Shaping a minibinder for an Enterococcus effector binding domain

The target is an integron-associated effector binding protein domain-containing protein from Enterococcus, and the sequence used here may cover just one domain of it. Its binding site is formed by helices, with strands and loops alongside, and mixes aromatic and aliphatic side chains with several glutamates.

Target sequence: MTIQLTEKTIKGKKIRTNNARLDEIIALWSNVPGMDLEGEFFAVYSNYESNFKGDYDLLIGNEQGVFLDQSVIYAGTYEEIPVAVSSPEGVGEAWQKIWQDKDLESRRTYLSDVEHYKKDGTITIYLSV

Starting minibinder, 74 residues: MTNKEIVEAAAKDRSVISEVFERADRMPLEDAKDFLIGLAKEAQADPEKESLFMLLLQSPKAFFYFRKLKRKRQ

This is the structural model for those sequences.
């Protein structure tokens, strides 16, 4: 199901990485306990070299934070994908399904993609289309 | 068990992934980070485990968030 998002600037910690460098991704996420991200926060994927198989920027942060790096969630149309189970495994399963979906892949624009960790403890993935 | 043995076991039985996170949750934060990175490196070195690698790629990232939540609810 698609929705329209307005532009948001997210401030946080940012790295340039890819899906084959899980060590770098885990290291970034290990900062989360110390980042004081109470309430809600975002993981923002942007500046893609190509698609999910190439390099991208990954930022973890929020709108209100005091962080040096920033990324933009661009205004536009997004595929809205709720994570079925609020758990590490649930997030993993959601991405696995996304990558297996050829129709969705044909629609993805790779402008900005978002994992939104909401105040109520639920997680929603937004993919620019 | 070695990292290779853990990854091979997880490929056969996905409940092993939950046991990995339970074990990591009992470690000090830096040890948990090193443990999960070691498993991830082992998984990403084996292209025949692509499905498991992709699952392991995405699952550990949220672990640190959920670990923080659990400790807050004490």
């Amino acid at each position: 199901m698609t929705i329209q998002l307005t532009e948001k600037t997210i401030k946080g910690k940012k790295i340039r990485t890819n899906n084959a460098r899980l060590d770098e991704i885990i290291a970034l996420w290990s900062n989360v306990p110390g980042m004081d991200l109470e309430g809600e926060f975002f993981a923002v994927y942007s500046n893609y070299e190509s698609n999910f198989k190439g390099d991208y920027d990954l930022l973890i942060g929020n709108e209100q934070g005091v962080f040096l790096d920033q990324s933009v969630i661009y205004a536009g149309t997004y595929e809205e994908i709720p994570v079925a189970v609020s758990s590490p495994e649930g997030v993993g399963e959601a991405w696995q399904k996304i990558w297996q979906d050829k129709d969705l892949e044909s629609r993805r624009t790779y402008l900005s993609d978002v994992e939104h960790y909401k105040k109520d403890g639920t997680i929603t993935i937004y993919l620019s289309v | 068990m070695t990292n290779k043995e853990i990854v091979e076991a997880a490929a056969k039985d996905r409940s092993v992934i939950s046991e990995v996170f339970e074990r990591a949750d009992r470690m000090p934060l830096e040890d948990a980070k090193d443990f999960l990175i070691g498993l991830a490196k082992e998984a990403q070195a084996d292209p025949e485990k692509e499905s498991l690698f992709m699952l392991l790629l995405q699952s550990p990232k949220a672990f640190f968030y959920f670990r923080k939540l659990k400790r807050k609810r004490q």

All the complexes described here are computer models, so every structure and binding outcome is a prediction rather than a measurement.

The binder meets the target mainly through helix 4, with help from helices 2 and 3. On one side of the site lie the target's L22, I26, W29 and P33, and on the other its P88, E89, W95 and W99. Each design makes substitutions in the template, meaning the best binder so far, and is compared with it.

The first design, F53Y/L55Y/F64Y, is predicted to bind more tightly than the starting sequence. All three positions are in helix 4. F53 only grazes the target's N19, whereas Y53 hydrogen bonds to its backbone and rests against the target's L22. Y55 keeps the leucine's contacts with the target's G92 and E93, extends to Q96 and bonds to the backbone of E89. Y64 covers the same target patch as F64: I26, W29, S30 and P33. Tyrosine offers both a ring and a hydroxyl, which plausibly suits these partly polar surroundings, though no one substitution can take the credit. This becomes the template.

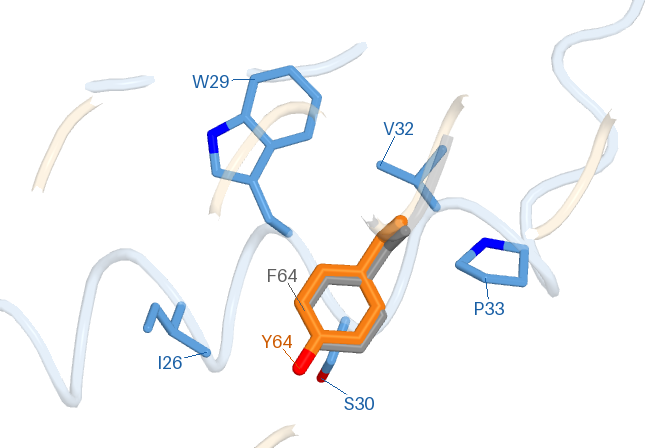
F64Y beside the target's I26, W29, S30 and P33, with the old side chain in gray, the new one in orange and target residues in blue. Each close-up shows one of several predicted models, with close polar atoms joined by dashes; the text follows the consensus of the predictions, so the two can differ.

With Q58E/K68A, both in helix 4, predicted affinity is lower. E58 retains the glutamine's contacts with the target's W95 and W99, but brings a negative charge near the target's E115. A68 still touches the target's P33 but loses the lysine's hydrogen bond to its backbone. Repulsion, the missing bond or both could be responsible.

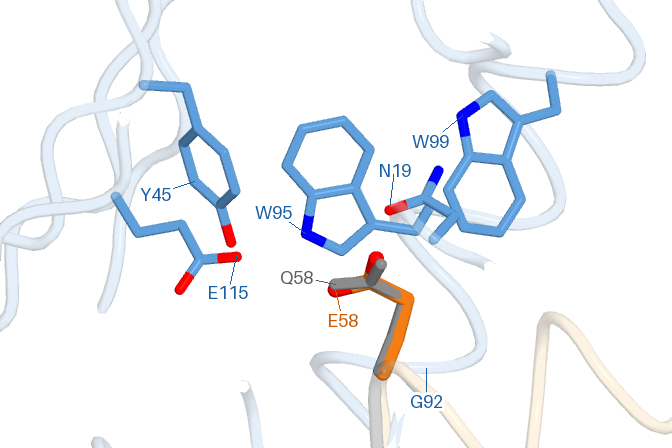
Q58E with the target's W95, W99 and E115.

I37M/S59E/F63I is predicted to be severely damaging. The variant cannot be placed reliably on the target, leaving only the old contacts to reason from. In helix 3, I37 lies against the target's D23 and I26. In helix 4, S59 hydrogen bonds to the backbone of the target's P88, which F63 merely brushes. A glutamate may be too long for the serine's place, and unwelcome near the target's E89.

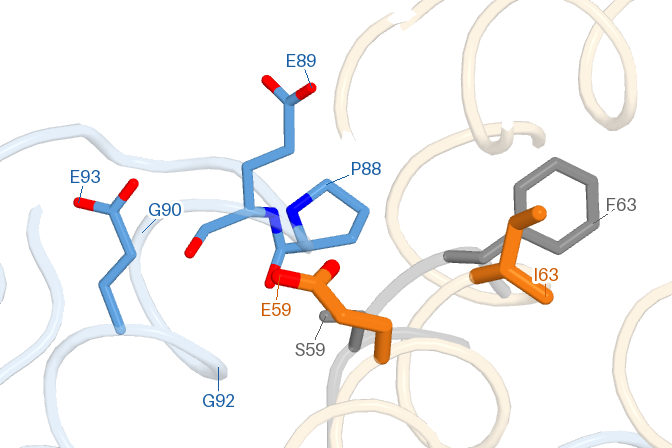
S59E and F63I near the target's P88, E89 and E93.

Predicted binding is weaker for S18N/K68R. In helix 2, N18 touches the target's E89 without the hydrogen bond that serine makes. R68 keeps the positive charge and spreads over the target's V32, P33 and L37, moving its backbone hydrogen bond from P33 to L37. The wider reach brings no net benefit in this pairing.

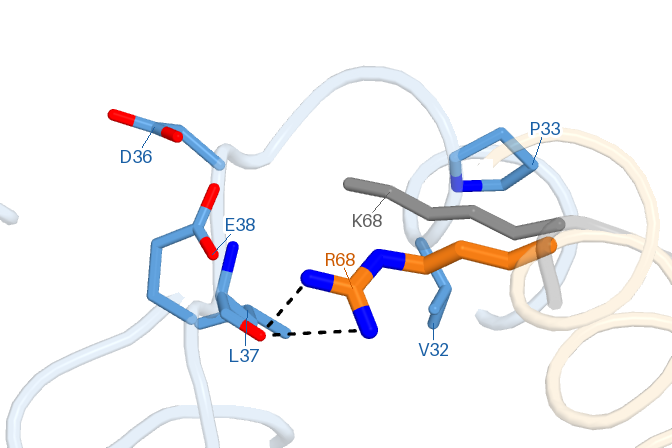
K68R with the target's V32, P33 and L37.

L57V/A62Y/Y64V, all in helix 4, gives a far lower predicted affinity, and its position on the target is uncertain. In the template, L57 contacts the target's N19 and L22, A62 sits against P88 and V91, and Y64 covers the patch around W29. A tyrosine may not fit where alanine does, while the valines shorten useful side chains and are less suited to a helix.

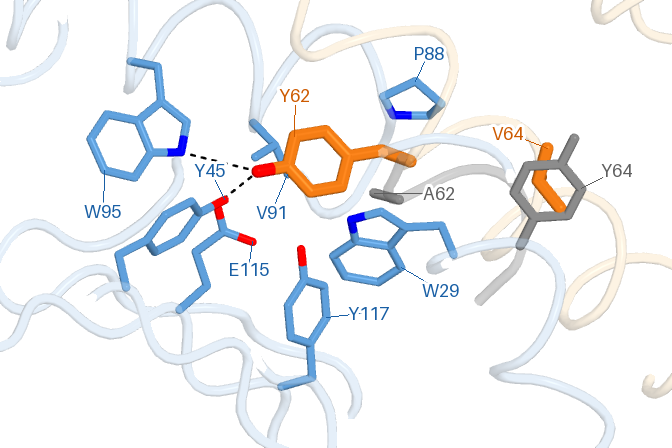
A62Y and Y64V amid the target's W29, P88, V91, W95 and Y117.

The A40Y/Y64F design is predicted to bind more weakly. In helix 3, Y40 adds the target's I26 to the alanine's contact with L22, and F64 touches the same residues as Y64. The visible losses are elsewhere: backbone hydrogen bonds between the binder's S51 and the target's Q96, and between the binder's Y55 and the target's E89. The binder may have shifted in the site.

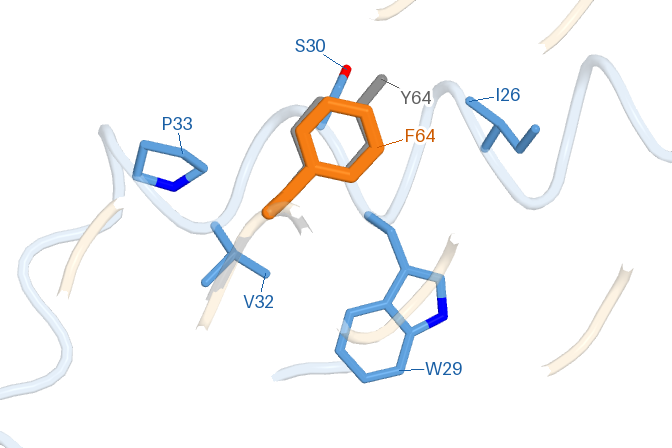
Y64F beside the target's I26, W29, S30 and P33.

For M54Q/K68E, in helix 4, predicted binding is much weaker. Q54 stays against the target's W99 but loses N19, and its polar amide is probably a poorer partner for tryptophan than methionine is. E68 reverses the charge and gives up the bond to the target's P33 backbone, since a carboxylate cannot donate to a carbonyl. A new hydrogen bond from the binder's R14 to the target's Q96 does not compensate.

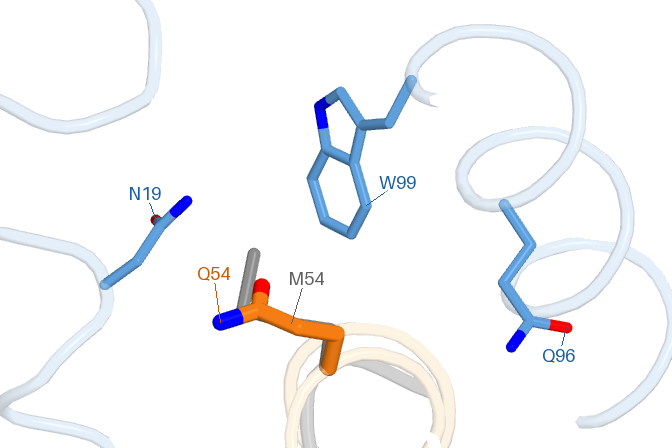
M54Q with the target's N19, Q96 and W99.

S18K/K68W lowers predicted affinity. Despite its opposite charge, K18 makes only glancing contact with the target's E89, and the serine's hydrogen bond is gone. W68 rests on the target's P33 without bonding to its backbone, and the binder's Y64 loses touch with that proline. A large ring does not appear to make up for the lost polar contacts.

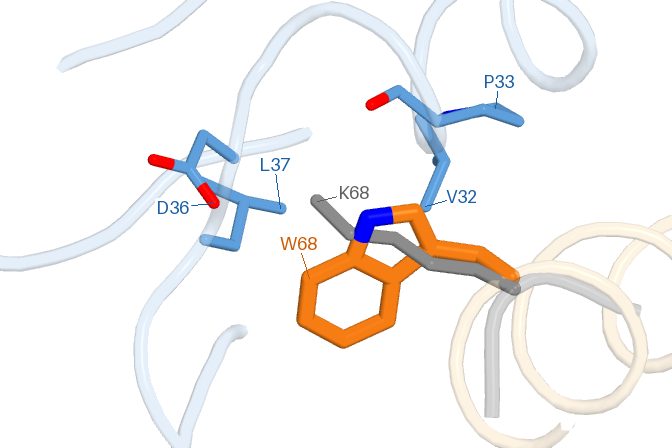
K68W near the target's V32, P33, D36 and L37.

K33V/S51D is predicted to be damaging. Position 33, in helix 3, only skims the target near I26 as either lysine or valine. In helix 4, D51 keeps the backbone hydrogen bond with the target's Q96 but loses the one made by the serine side chain. That loss is a plausible cause, though the binder's Y64 also slips off the target's P33.

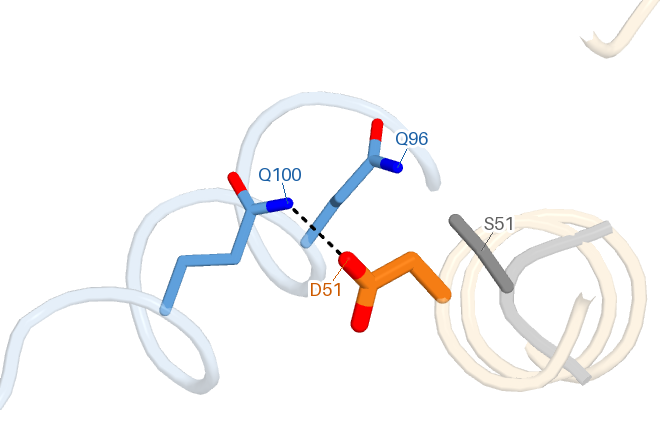
S51D with the target's Q96 and Q100.

With A40M/Y64I, the binder is expected to bind more weakly. M40 touches just the target's L22, as alanine does. I64 holds the target's I26 and W29 but no longer reaches S30 or P33. The binder's K33 gains a hydrogen bond to the target's S30, while its Q44 and Y55 lose theirs to the target backbone. Isoleucine may cover this patch less well than a flat ring.

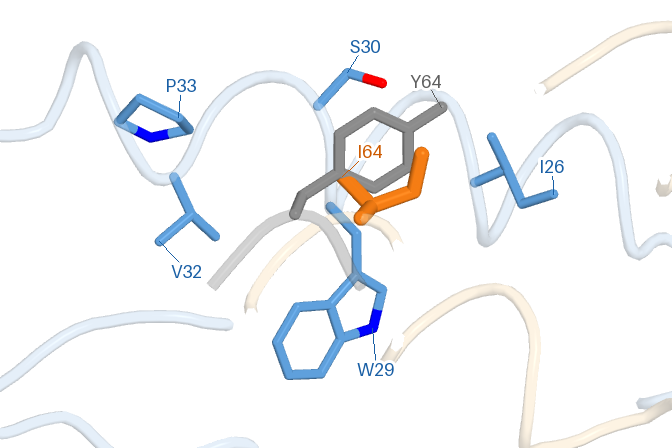
Y64I beside the target's I26, W29, S30 and P33.

F63I/L69R, in helix 4, is predicted to be advantageous. I63 gives up the phenylalanine's faint contact with the target's P88, and R69 just reaches the target's G121, where leucine has no lasting contact. The binder's K61 gains the target's Y117, while Y55 loses its bond to the target's E89 backbone and L57 leaves the target's L22. These changes do not clearly explain the gain. They do suggest that F63I was not the sole cause of the earlier drop with I37M/S59E/F63I. Both substitutions join the template.

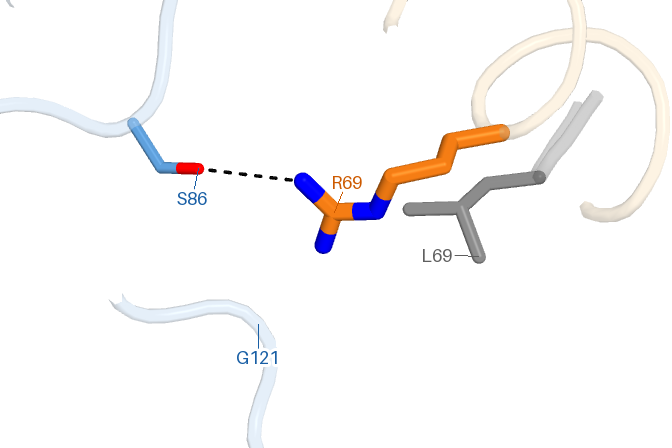
L69R near the target's S86 and G121.

Predicted affinity falls with Y64I/K68S. This time I64 keeps the tyrosine's target partners, W29, S30 and P33, but S68 makes no sustained contact at all. Serine is probably too short to reach the target's P33 backbone. Every replacement of K68 so far has lost that bond and lowered predicted affinity, though always alongside another substitution.

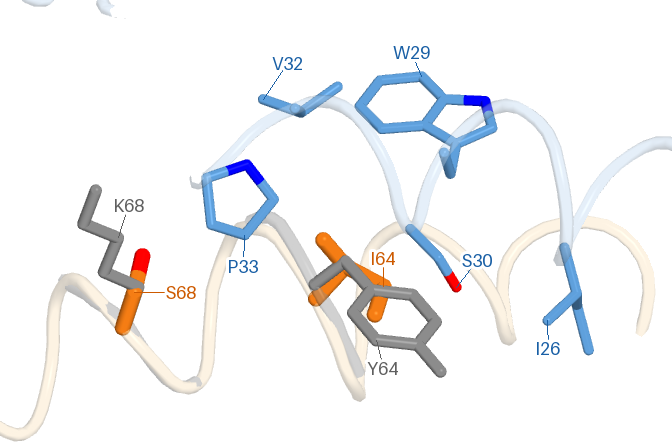
Y64I and K68S with the target's W29, S30, V32 and P33.

Y55L/P60E/F66I, again in helix 4, is predicted to bind far more weakly. L55 loses the hydrogen bond that Y55 now makes to the target's E93. P60 nestles among the target's L22, I25, I26 and W29, a nonpolar cluster ill suited to a charge, and E60 only brushes I26. F66 spans the target's S86, S87, P88, V91 and I123, whereas I66 keeps just S87 and P88. The binder's Q58 also loses contacts, so the interface thins in several places.

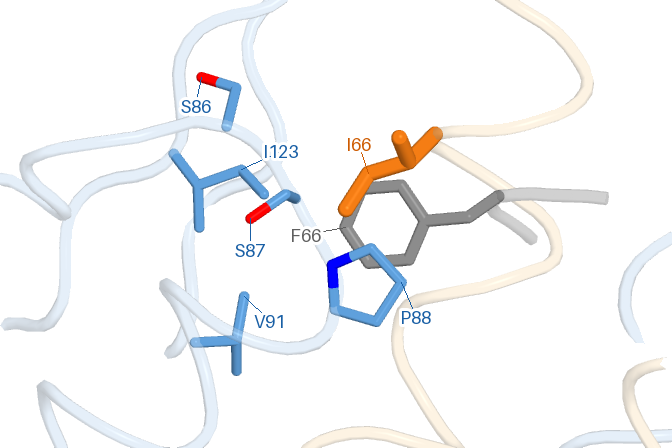
F66I with the target's S86, S87, P88, V91 and I123.

Q44D/M54P/Y55A sharply lowers predicted affinity, and no dependable binding arrangement emerges. In the template, Q44 of helix 3 hydrogen bonds to the backbone of the target's A20, a role the shorter, charged aspartate may not fill. M54 lies against the target's W99 and Y55 against G92 and E93. Alanine removes the ring, and a proline at 54 may distort helix 4.

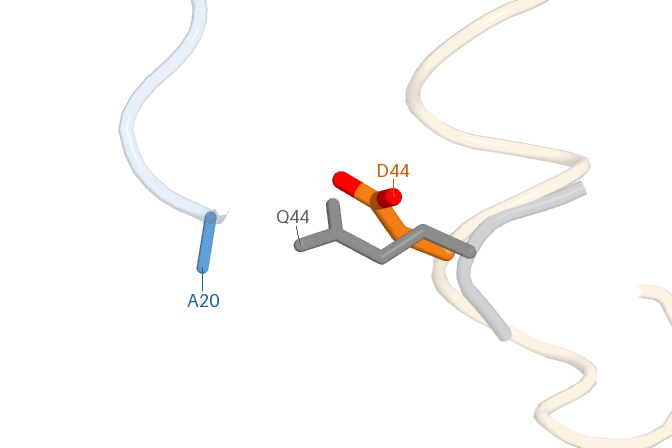
Q44D near the target's A20, with the variant laid onto the earlier design's pose.

Y53L/Y55M/F66I is predicted to be highly damaging, and the model leaves its placement unresolved. All three aromatic residues become aliphatic. Leucine and methionine cannot reproduce the tyrosines' hydrogen bonds to the target's N19 backbone and E93, and isoleucine offers less surface for the target's S86 to P88 stretch. Hydrophobicity alone seems insufficient for this group of positions.

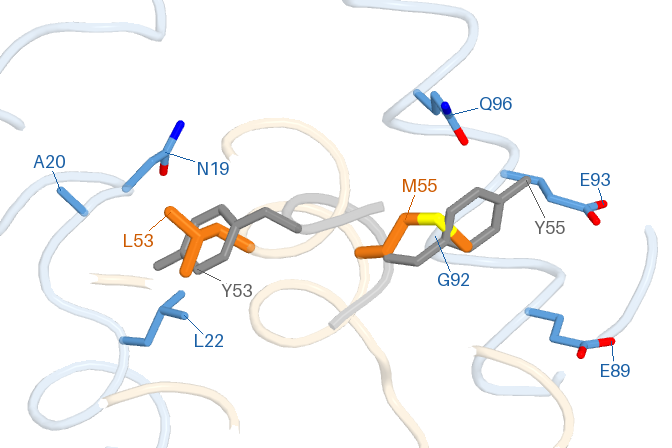
Y55M and Y53L near the target's N19, L22, G92 and E93.

With D25Y/R69I, predicted binding is stronger. In helix 2, D25 has no persistent target contact, while Y25 lightly touches the target's P88. I69 drops the arginine's marginal contact with the target's G121, and the binder's K68 stops resting against the target's P33. The contacts explain little, although a ring beside proline and one less acidic residue facing a glutamate-bearing site could both help. This is the new template.

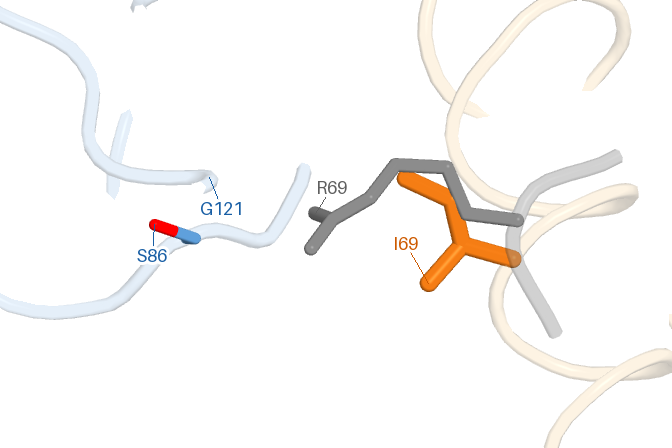
R69I near the target's S86 and G121.

S18R is predicted to bind more tightly. Arginine trades the serine's hydrogen bond to the target's E89 for side-chain packing against it, and the binder's Y25 settles more fully onto the target's P88. Charge attraction may contribute, but no salt bridge appears. Asparagine and lysine here came with lower predicted affinity, yet both were paired with a change at K68, so those results may say little about position 18. S18R is carried forward.

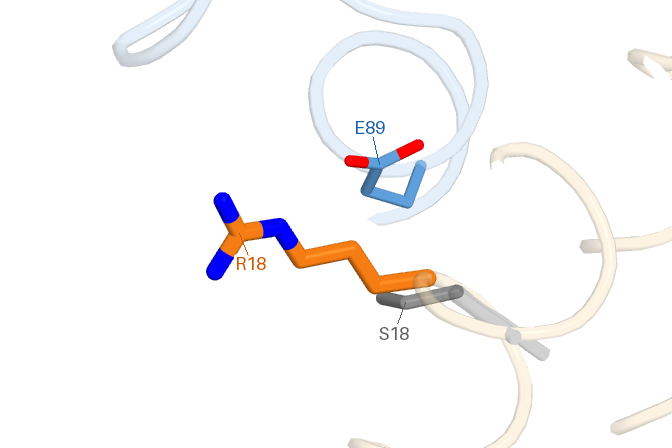
S18R with the target's E89.

For S51T/Y64F, predicted affinity is much lower. T51 keeps the backbone hydrogen bond with the target's Q96 but, like D51 earlier, loses the side-chain bond. F64 retains the target's W29, S30 and P33, and the binder's R14 even gains a salt bridge with the target's E93. The lost bond may matter, but the contacts do not account for so large a drop.

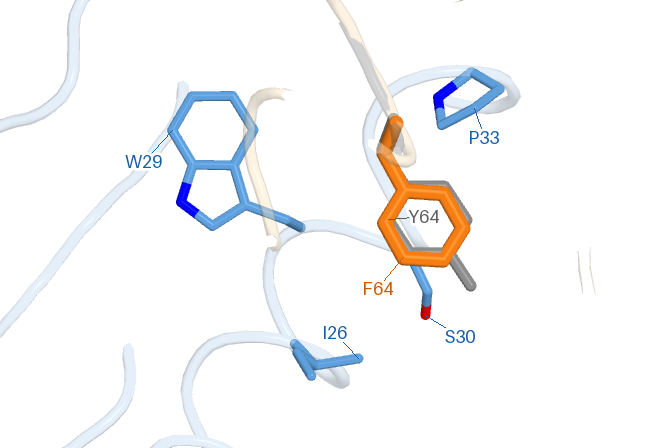
Y64F beside the target's I26, W29, S30 and P33.

The best design overall is the template left by S18R. It differs from the start by S18R/D25Y/F53Y/L55Y/F63I/F64Y/L69I, is predicted to bind far more tightly, and has a confidently modeled interface.

Final sequence: MTNKEIVEAAAKDRSVIREVFERAYRMPLEDAKDFLIGLAKEAQADPEKESLYMYLLQSPKAIYYFRKIKRKRQ

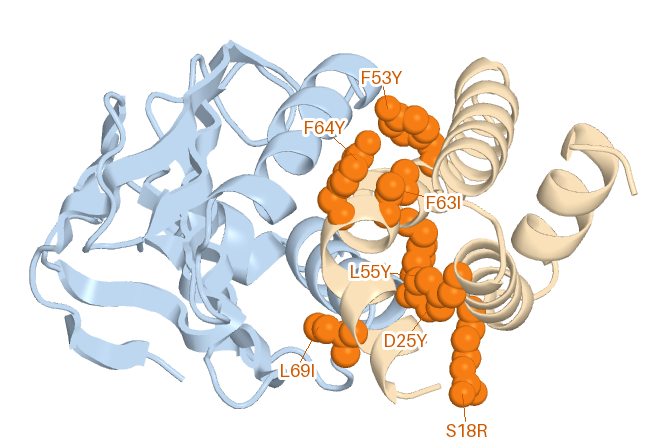
The final complex, with the target in pale blue, the binder in pale orange and side chains that differ from the start as orange spheres.

Against this target, the predictions favor an aromatic-rich helix 4. Tyrosines at binder positions 53 and 55 hydrogen bond to the target's N19 backbone and E93, Y64 lies across W29, S30 and P33, and F66 covers the region around P88. Nonpolar M54 suits the target's W99, and compact P60 and A62 fit against the I26 cluster and P88. The binder's Y65 and K61 were never varied, but both contact the target's Y117, and K61 forms a salt bridge with E115.

Around that core, the predictions favor keeping Q44, S51, Q58 and K68 as polar residues, and having helix 2 present R18, F21 and Y25 to the target's P88 and E89. They disfavor new acidic residues at the interface, aliphatic replacements for the rings at 53, 55, 64 and 66, removal of the hydroxyl at 64, proline at 54 and added bulk at 40 or 62. Only S18R was tested alone, so the other preferences are inferences from substitutions made together.